The target is the glutaredoxin-like protein NrdH.

Target sequence: MLTVYSKPNCIQCEMTKMWLNRNKIKYETVDVSEHPEKLEEIKLNGFQQLPVVALDDHFENAWSGFNLDRLEEFKESR

Starting nanobody (VHH), numbered sequentially along the chain: EVQLVESGGGVVQPGGSLRLSCVASRIIAPDGWMAWYRQTPGNQRDWLATILTPGFPAYADSVKGRFTVSRDNAKNTVYLQMNSLRPEDTALYYCRDVDNDYWGQGTLVTVSS

Structure prediction before any mutation:
């Protein structure tokens, strides 16, 4: 399951969700302002911006920010 | 069908700047995804920047801070301002309508001392 870690008023978070919706890709969202433990986990994995997109809470292949190459790569790997 | 025509490429010294333009033949949806890519010989096209609306740009890490994407919907035009150019930025630069998967023919940028 693809998870989009986001926060309110995050332009790139909204761009990422809009792209996933347009491409009919299922995902969950986690609002890190309501889940400080997830925000700390993201920081510990070296991410400094939102959104962070991860598969099954595995940050090894996760990315941050709106990233069209990574989004299209995920779409093609499904 | 939309035709996309890139322009503004040329030869520039390292550290220089260029502004690329991409003109669409029809009105692009105000919320349509437009993007810039580049390609070197023997390689796949690399995504550089995307813009949805003027307030919604995004960039690849390799160009973040150096390139700025913008759009002028009244002119059906998307721009890529490229600053602090490096020899590795030498490539054929393409504009893409992401939603419809239309590509321009490209404009060549050469960064050479």
């Amino acid at each position: 399951m693809l998870t989009v870690y986001s926060k309110p008023n995050c332009i790139q978070c909204e761009m990422t969700k809009m792209w996933l919706n347009r491409n009919k890709i299922k995902y969950e969202t986690v609002d890190v302002s309501e889940h400080p433990e997830k925000l700390e986990e993201i920081k510990l994995n070296g991410f400094q911006q939102l959104p962070v997109v991860a598969l099954d809470d595995h940050f090894e292949n996760a990315w941050s920010g709106f990233n069209l190459d990574r989004l299209e790569e995920f779409k093609e790997s499904r | 069908e939309v035709q996309l025509v890139e322009s503004g490429g040329g030869v520039v010294q390292p550290g220089g700047s260029l502004r690329l333009s991409c003109v669409a033949s029809r009105i692009i949806a105000p919320d349509g995804w437009m993007a810039w890519y580049r390609q070197t010989p023997g390689n796949q096209r690399d995504w550089l920047a995307t813009i949805l609306t003027p307030g919604f740009p995004a960039y690849a890490d390799s160009v973040k801070g150096r390139f700025t994407v913008s759009r002028d919907n009244a002119k059906n035009t998307v721009y890529l301002q490229m600053n602090s150019l490096r020899p590795e930025d030498t490539a054929l630069y393409y504009c893409r309508d992401v939603d419809n998967d239309y590509w321009g023919q490209g404009t060549l940028v050469t960064v050479s001392s």

All structures here are computed, so every effect on binding is a prediction rather than a measurement.

The first design carries P57D/A58D in the binder's CDR2 and ranks worse than the starting nanobody, which remains the working design. The mutations replace a rigid proline and a small alanine with adjacent negative charges. Neither nanobody is placed reliably on the target, so no contact can be held responsible.

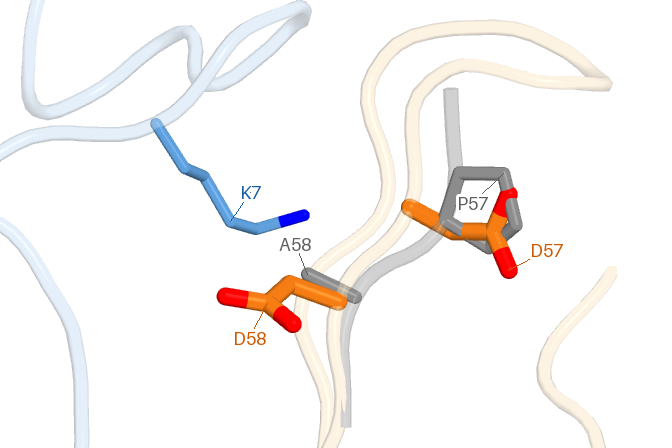
P57D/A58D near target Lys7, with the old binder laid onto the new pose (old side chains gray, new ones orange, target residues blue). Only one of the repeated predictions is pictured each time, with dashes for its possible hydrogen bonds; only those that persist from model to model count as bonds in the text.

With A58E alone, predicted affinity decreases. Glutamate puts a longer, charged side chain in place of the methyl group of binder Ala58. The binding mode is still uncertain, but the result shows that a change here can be unfavorable even with Pro57 intact.

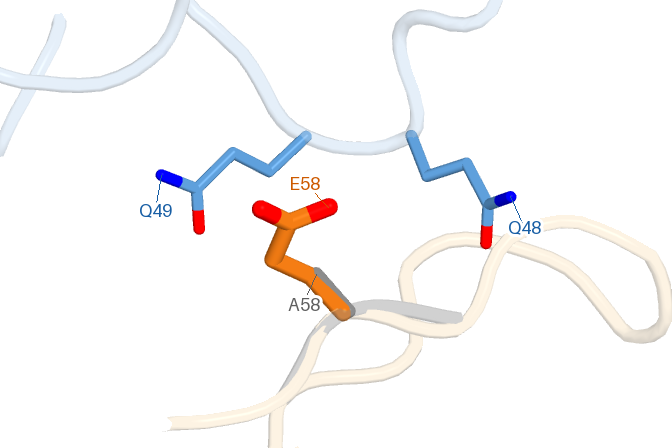
A58E with target Gln48 and Gln49, the old binder superimposed on the new pose.

L52G, also in CDR2, ranks worse. Glycine removes the binder's hydrophobic leucine side chain and frees the backbone. Either effect could be costly, and without a dependable model of the complex they cannot be separated.

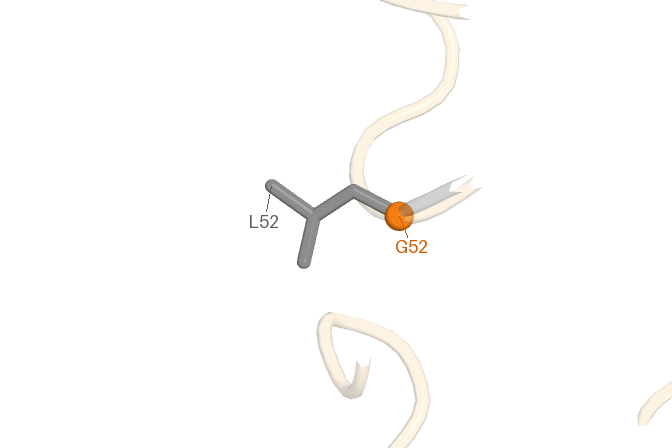
L52G, with the old binder laid onto the new pose and no target residue close enough to draw.

The mutation A58S lowers predicted affinity. Serine adds only a hydroxyl group to binder Ala58, so charge and large size are not required for a loss at this position. A preference for a small nonpolar residue is one possible reading, although no trustworthy contacts are available to support it.

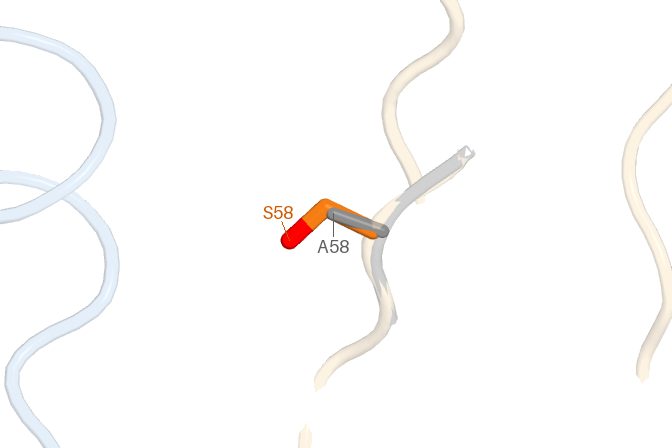
A58S after superposition of the old binder on the new pose, with no target residue near enough to show.

G55A leaves the ranking essentially unchanged. The added methyl group should restrict the binder's CDR2 backbone somewhat, yet the position of the nanobody on the target stays unresolved. The working design keeps Gly55.

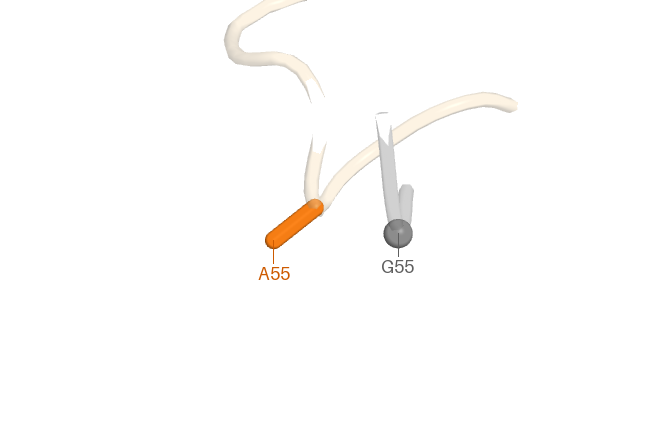
The G55A site, with no target residue within drawing range.

For P57E/A58L, predicted affinity decreases. This design pairs an acidic residue at binder position 57 with a bulky hydrophobic one at 58. The mutations arrive together and give no settled pose, so the loss cannot be assigned to either.

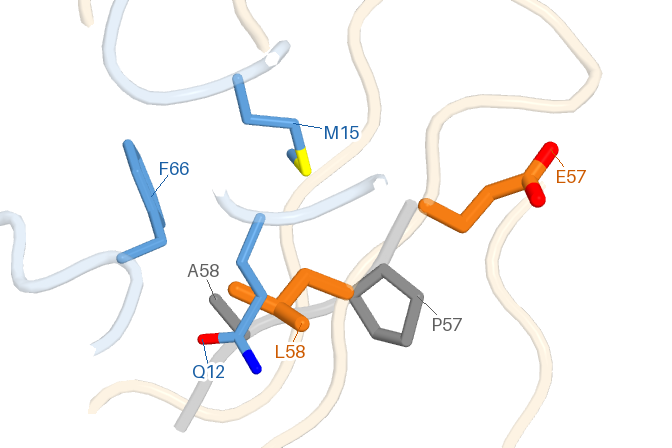
P57E/A58L with target Gln12, Met15 and Phe66.

T50D/A58M ranks below the working design. Within the binder's CDR2, a charged aspartate replaces the β-branched Thr50 and a long, flexible methionine replaces Ala58. The modelled complex is again too uncertain to explain the result.

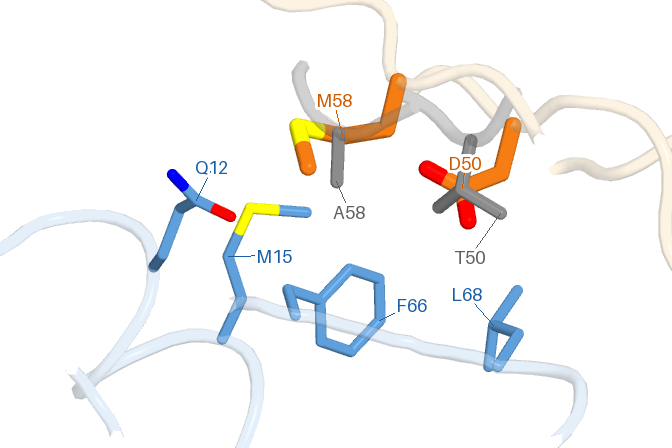
T50D/A58M with target Gln12, Met15, Phe66 and Leu68.

Combining mutations in CDR2 and CDR3, Y59G/V98P ranks worse. The binder loses an aromatic ring at position 59 and gains a backbone constraint at 98. Both could alter loop shape, but this is an inference from chemistry alone, because the interface remains undefined.

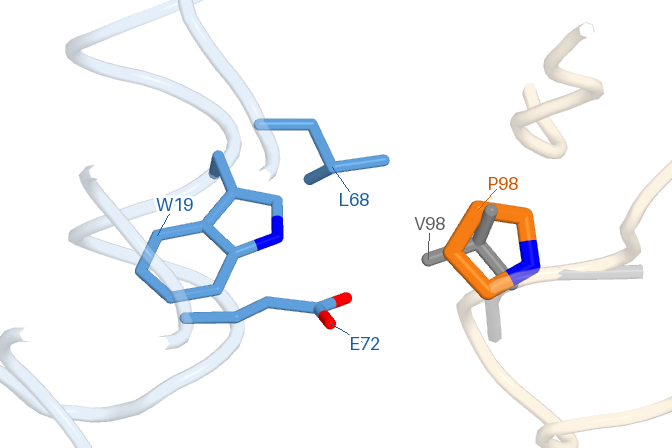
The V98P mutation with target Trp19, Leu68 and Glu72.

D99N in CDR3 decreases predicted affinity. Asparagine nearly preserves the shape of binder Asp99 while removing its negative charge. This suggests that the carboxylate is useful, though neither model identifies a partner for it with any certainty.

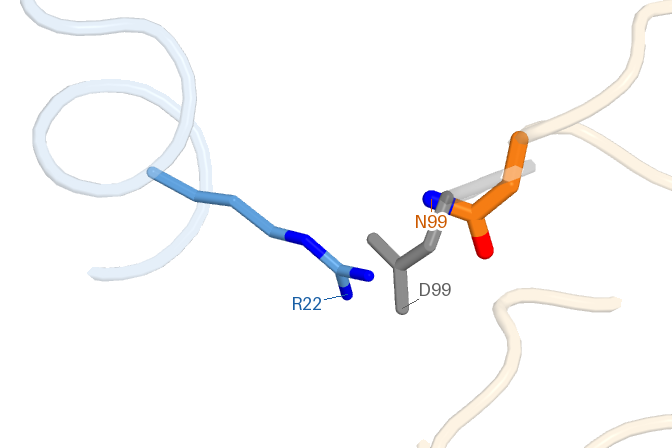
D99N with target Arg22.

The design T50N/Y59L also ranks worse. In the binder's CDR2, an amide replaces the threonine side chain and a smaller aliphatic group replaces the tyrosine ring. No reliable binding mode emerges, leaving their separate effects unknown.

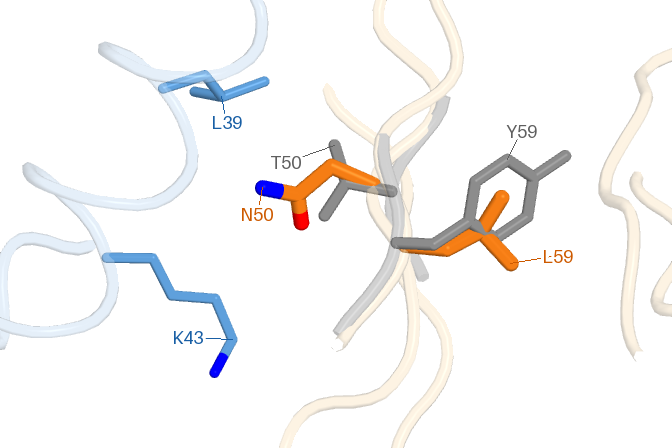
T50N/Y59L with target Leu39 and Lys43, the old binder overlaid on the new pose.

Under A58G/R96W, predicted affinity falls. The binder gives up a methyl group in CDR2 and trades a positive charge in CDR3 for a large indole ring. The pose is too doubtful to give a structural reason, and the starting nanobody is still the working design.

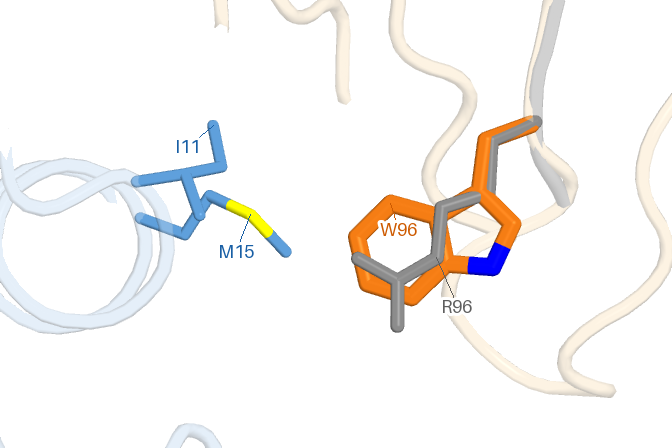
The R96W mutation with target Ile11 and Met15, the old binder laid onto the new pose.

F56M in CDR2 increases predicted affinity and becomes the working design. The nanobody now adopts a well-defined pose, in which binder Met56 rests against Met15 on a target helix. Methionine is hydrophobic like phenylalanine but narrower and more flexible, so it may adapt to this surface more easily than a rigid ring. The same model shows salt bridges from the binder's CDR3, with Arg96 joined to target Glu72 and Asp99 to target Arg22.

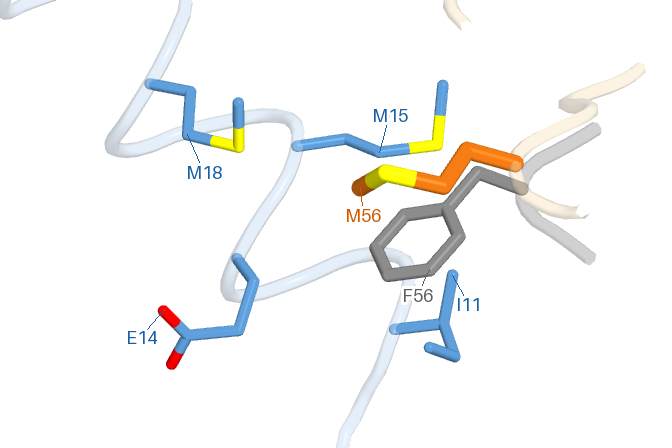
F56M with target Ile11, Glu14, Met15 and Met18.

When R96K is made in this background, the modelled interface deteriorates. Binder Arg96 pairs with target Glu72, whereas the lysine variant can no longer be positioned with confidence. Since the positive charge is retained, the longer reach of arginine or the hydrogen-bonding geometry of its guanidinium group probably matters as well.

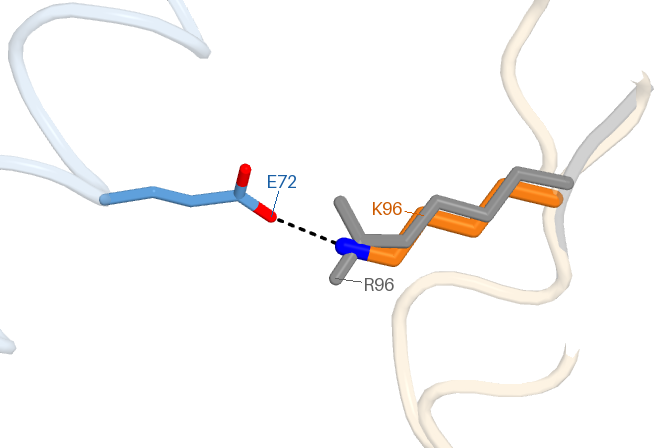
R96K with target Glu72.

R96Y ranks far worse than the working design. Tyrosine cannot form the salt bridge that binder Arg96 makes with target Glu72, and the pose again becomes uncertain. The larger penalty relative to lysine is consistent with losing both the charge and the shape of arginine. It also agrees with the earlier design containing Trp96, although that one carries a second mutation.

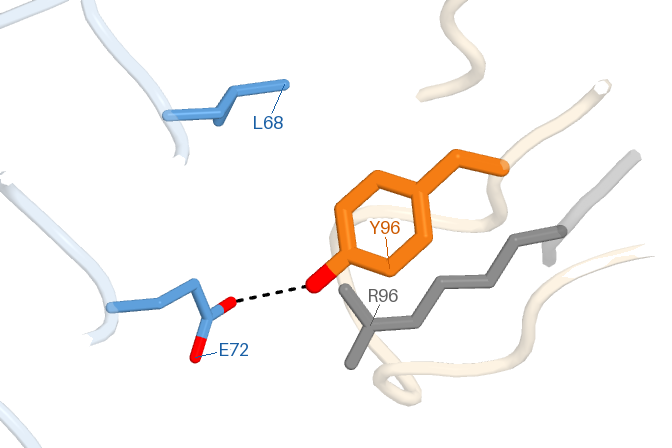
R96Y with target Leu68 and Glu72.

With D99L, predicted affinity decreases sharply. Leucine offers no charge to target Arg22, the salt-bridge partner of binder Asp99, and the complex loses its defined arrangement. Together with the earlier loss for asparagine, this points to a need for a carboxylate here. The working design still differs from the start only by F56M.

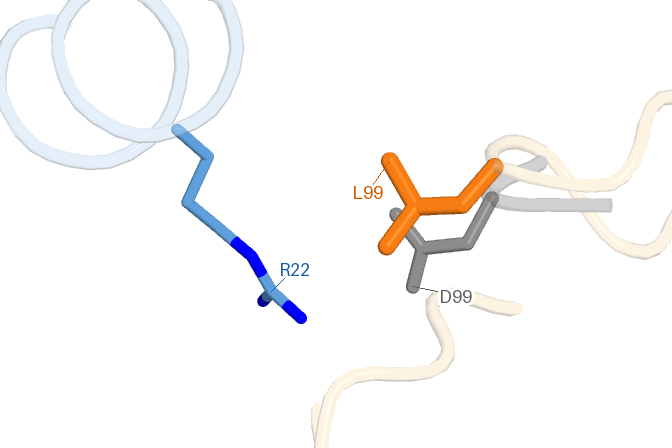
D99L with target Arg22, the variant laid onto the earlier design's pose.

L52V/P57T ranks far better, and both CDR2 mutations are carried forward. The mutated residues themselves make little contact. Binder Leu52 lies against target Met18, while the shorter Val52 only grazes Met15 and Met18. Binder Pro57 brushes target Met15, and Thr57 is similarly peripheral to Ile11 and Met15.

The gains appear at other binder positions: Trp33 and Met56 now meet target Met18, and Thr50 meets target Met15. A backbone hydrogen bond between binder Asp31 and target Arg22 is lost. A shorter side chain at 52 and release of the proline constraint at 57 may let the loop settle more closely on the helix, but neither mutation is tested alone. The earlier loss with Gly52 cautions against removing that side chain entirely.

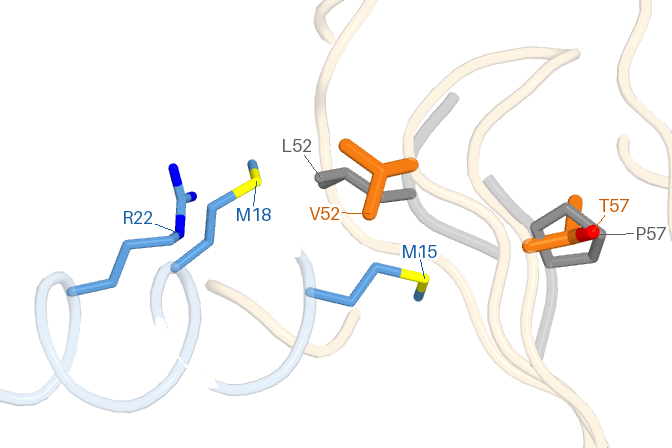
L52V/P57T with target Met15, Met18 and Arg22.

The conservative mutation D99E lowers predicted affinity relative to the new working design. Binder Glu99 keeps the salt bridge to target Arg22, so the contacts do not account for the difference. The extra methylene may worsen the geometry or add flexibility that must be lost on binding. Across asparagine, leucine and glutamate, the results suggest that both the charge and the short length of aspartate count.

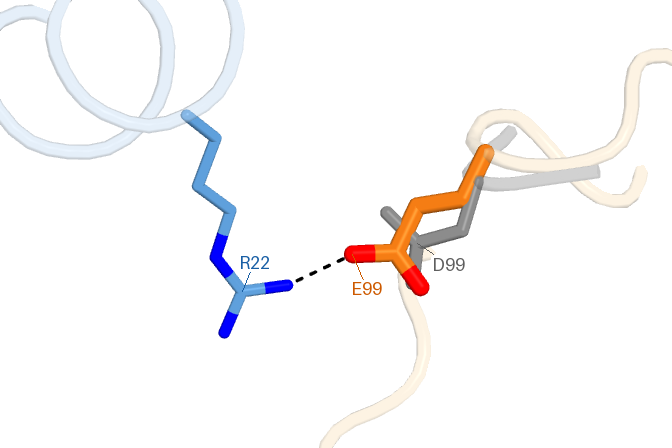
D99E with target Arg22.

W33M in CDR1 improves the modelled interface and joins the working design. Binder Trp33 contacts target Met15, Met18, Trp19, Arg22 and Phe66, whereas Met33 retains only Met18, Trp19 and Phe66. Elsewhere, binder Asp31 recovers its backbone hydrogen bond with target Arg22 and adds a salt bridge to it, and framework Tyr37 comes to rest on target Leu68. The slimmer methionine plausibly keeps the main hydrophobic contacts while leaving Arg22 room to reach Asp31.

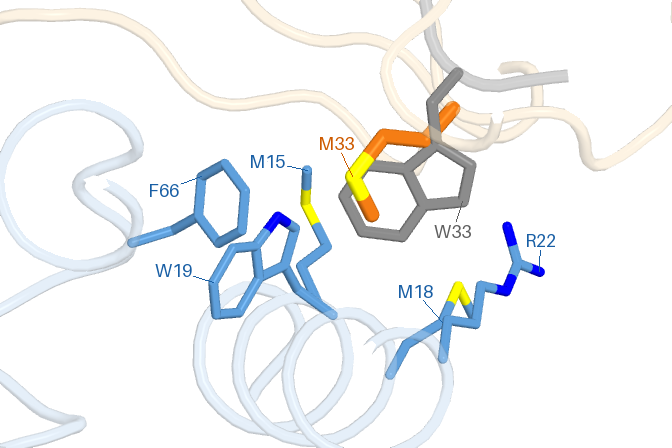
W33M with target Met15, Met18, Trp19, Arg22 and Phe66.

After A35V, also in CDR1, the modelled interface deteriorates markedly, and Ala35 is kept. Alanine and valine both make only marginal contact with target Leu68, so the added bulk gains nothing evident. Meanwhile, the binder's framework loses the contacts of Tyr37 with target Leu68 and of Trp47 with target Asn67. Binder Asp46 also moves away from the like-charged target Asp69, but any relief is insufficient. The branched valine probably displaces its neighbors or holds this face of the nanobody away from the target.

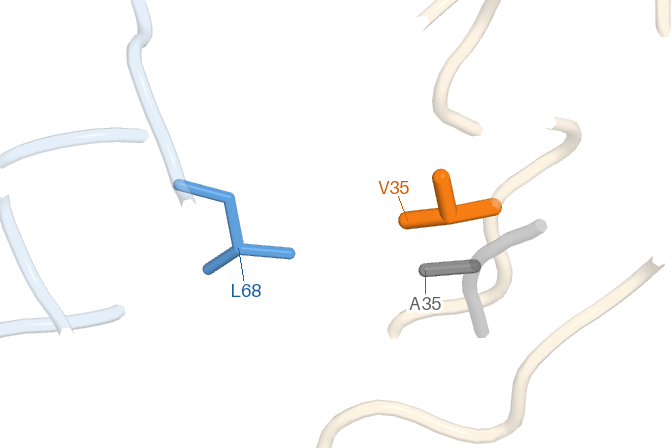
A35V with target Leu68.

The best design overall carries W33M/L52V/F56M/P57T. It ranks far better than the starting nanobody and has a confidently predicted interface.

Final sequence: EVQLVESGGGVVQPGGSLRLSCVASRIIAPDGMMAWYRQTPGNQRDWLATIVTPGMTAYADSVKGRFTVSRDNAKNTVYLQMNSLRPEDTALYYCRDVDNDYWGQGTLVTVSS

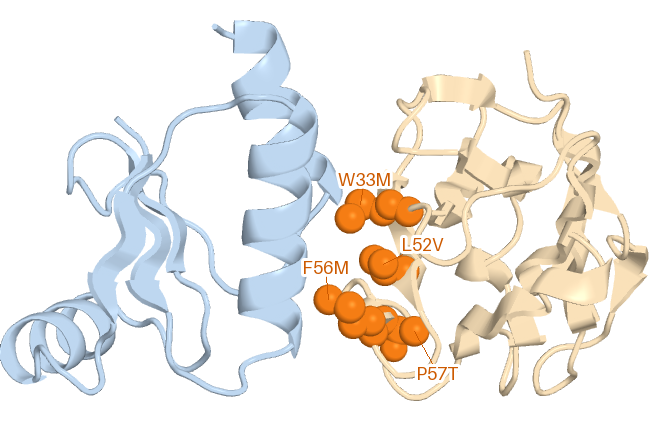
The whole final complex, with the target pale blue, the binder pale orange and side chains that differ from the start shown as orange spheres.

On this target, the predictions favor a binder that covers the hydrophobic surface formed by helical Met15, Met18, Trp19 and Leu68 and loop residue Phe66, using side chains of modest size. Flexible methionines are preferred to aromatic rings at binder positions 33 and 56, where Met33 meets target Met18, Trp19 and Phe66, and Met56 meets Glu14, Met15 and Met18. Binder Val52, favored in combination with Thr57, lies against target Met18 in the final model. Binder Thr50 and Ala58 both contact target Met15 and Phe66, with Ala58 also reaching Gln12. Binder Tyr37, Trp47 and Val98 gather around target Leu68, and Trp47 extends to Phe66 and Asn67 and forms a backbone hydrogen bond with Asp69.

The predictions also favor closely matched charges: arginine at binder position 96 for target Glu72, and aspartates at 31 and 99 for target Arg22. They argue against replacing Arg96 or Asp99, even with residues of the same charge, and against enlarging Ala35 or reducing position 52 to glycine. Ala58 is best left in place, as every design that changes it ranks worse, although all are compared before the pose is defined and only glutamate and serine are tested alone. Binder Asp46 remains near target Asp69, a possible repulsion that no mutation tests directly.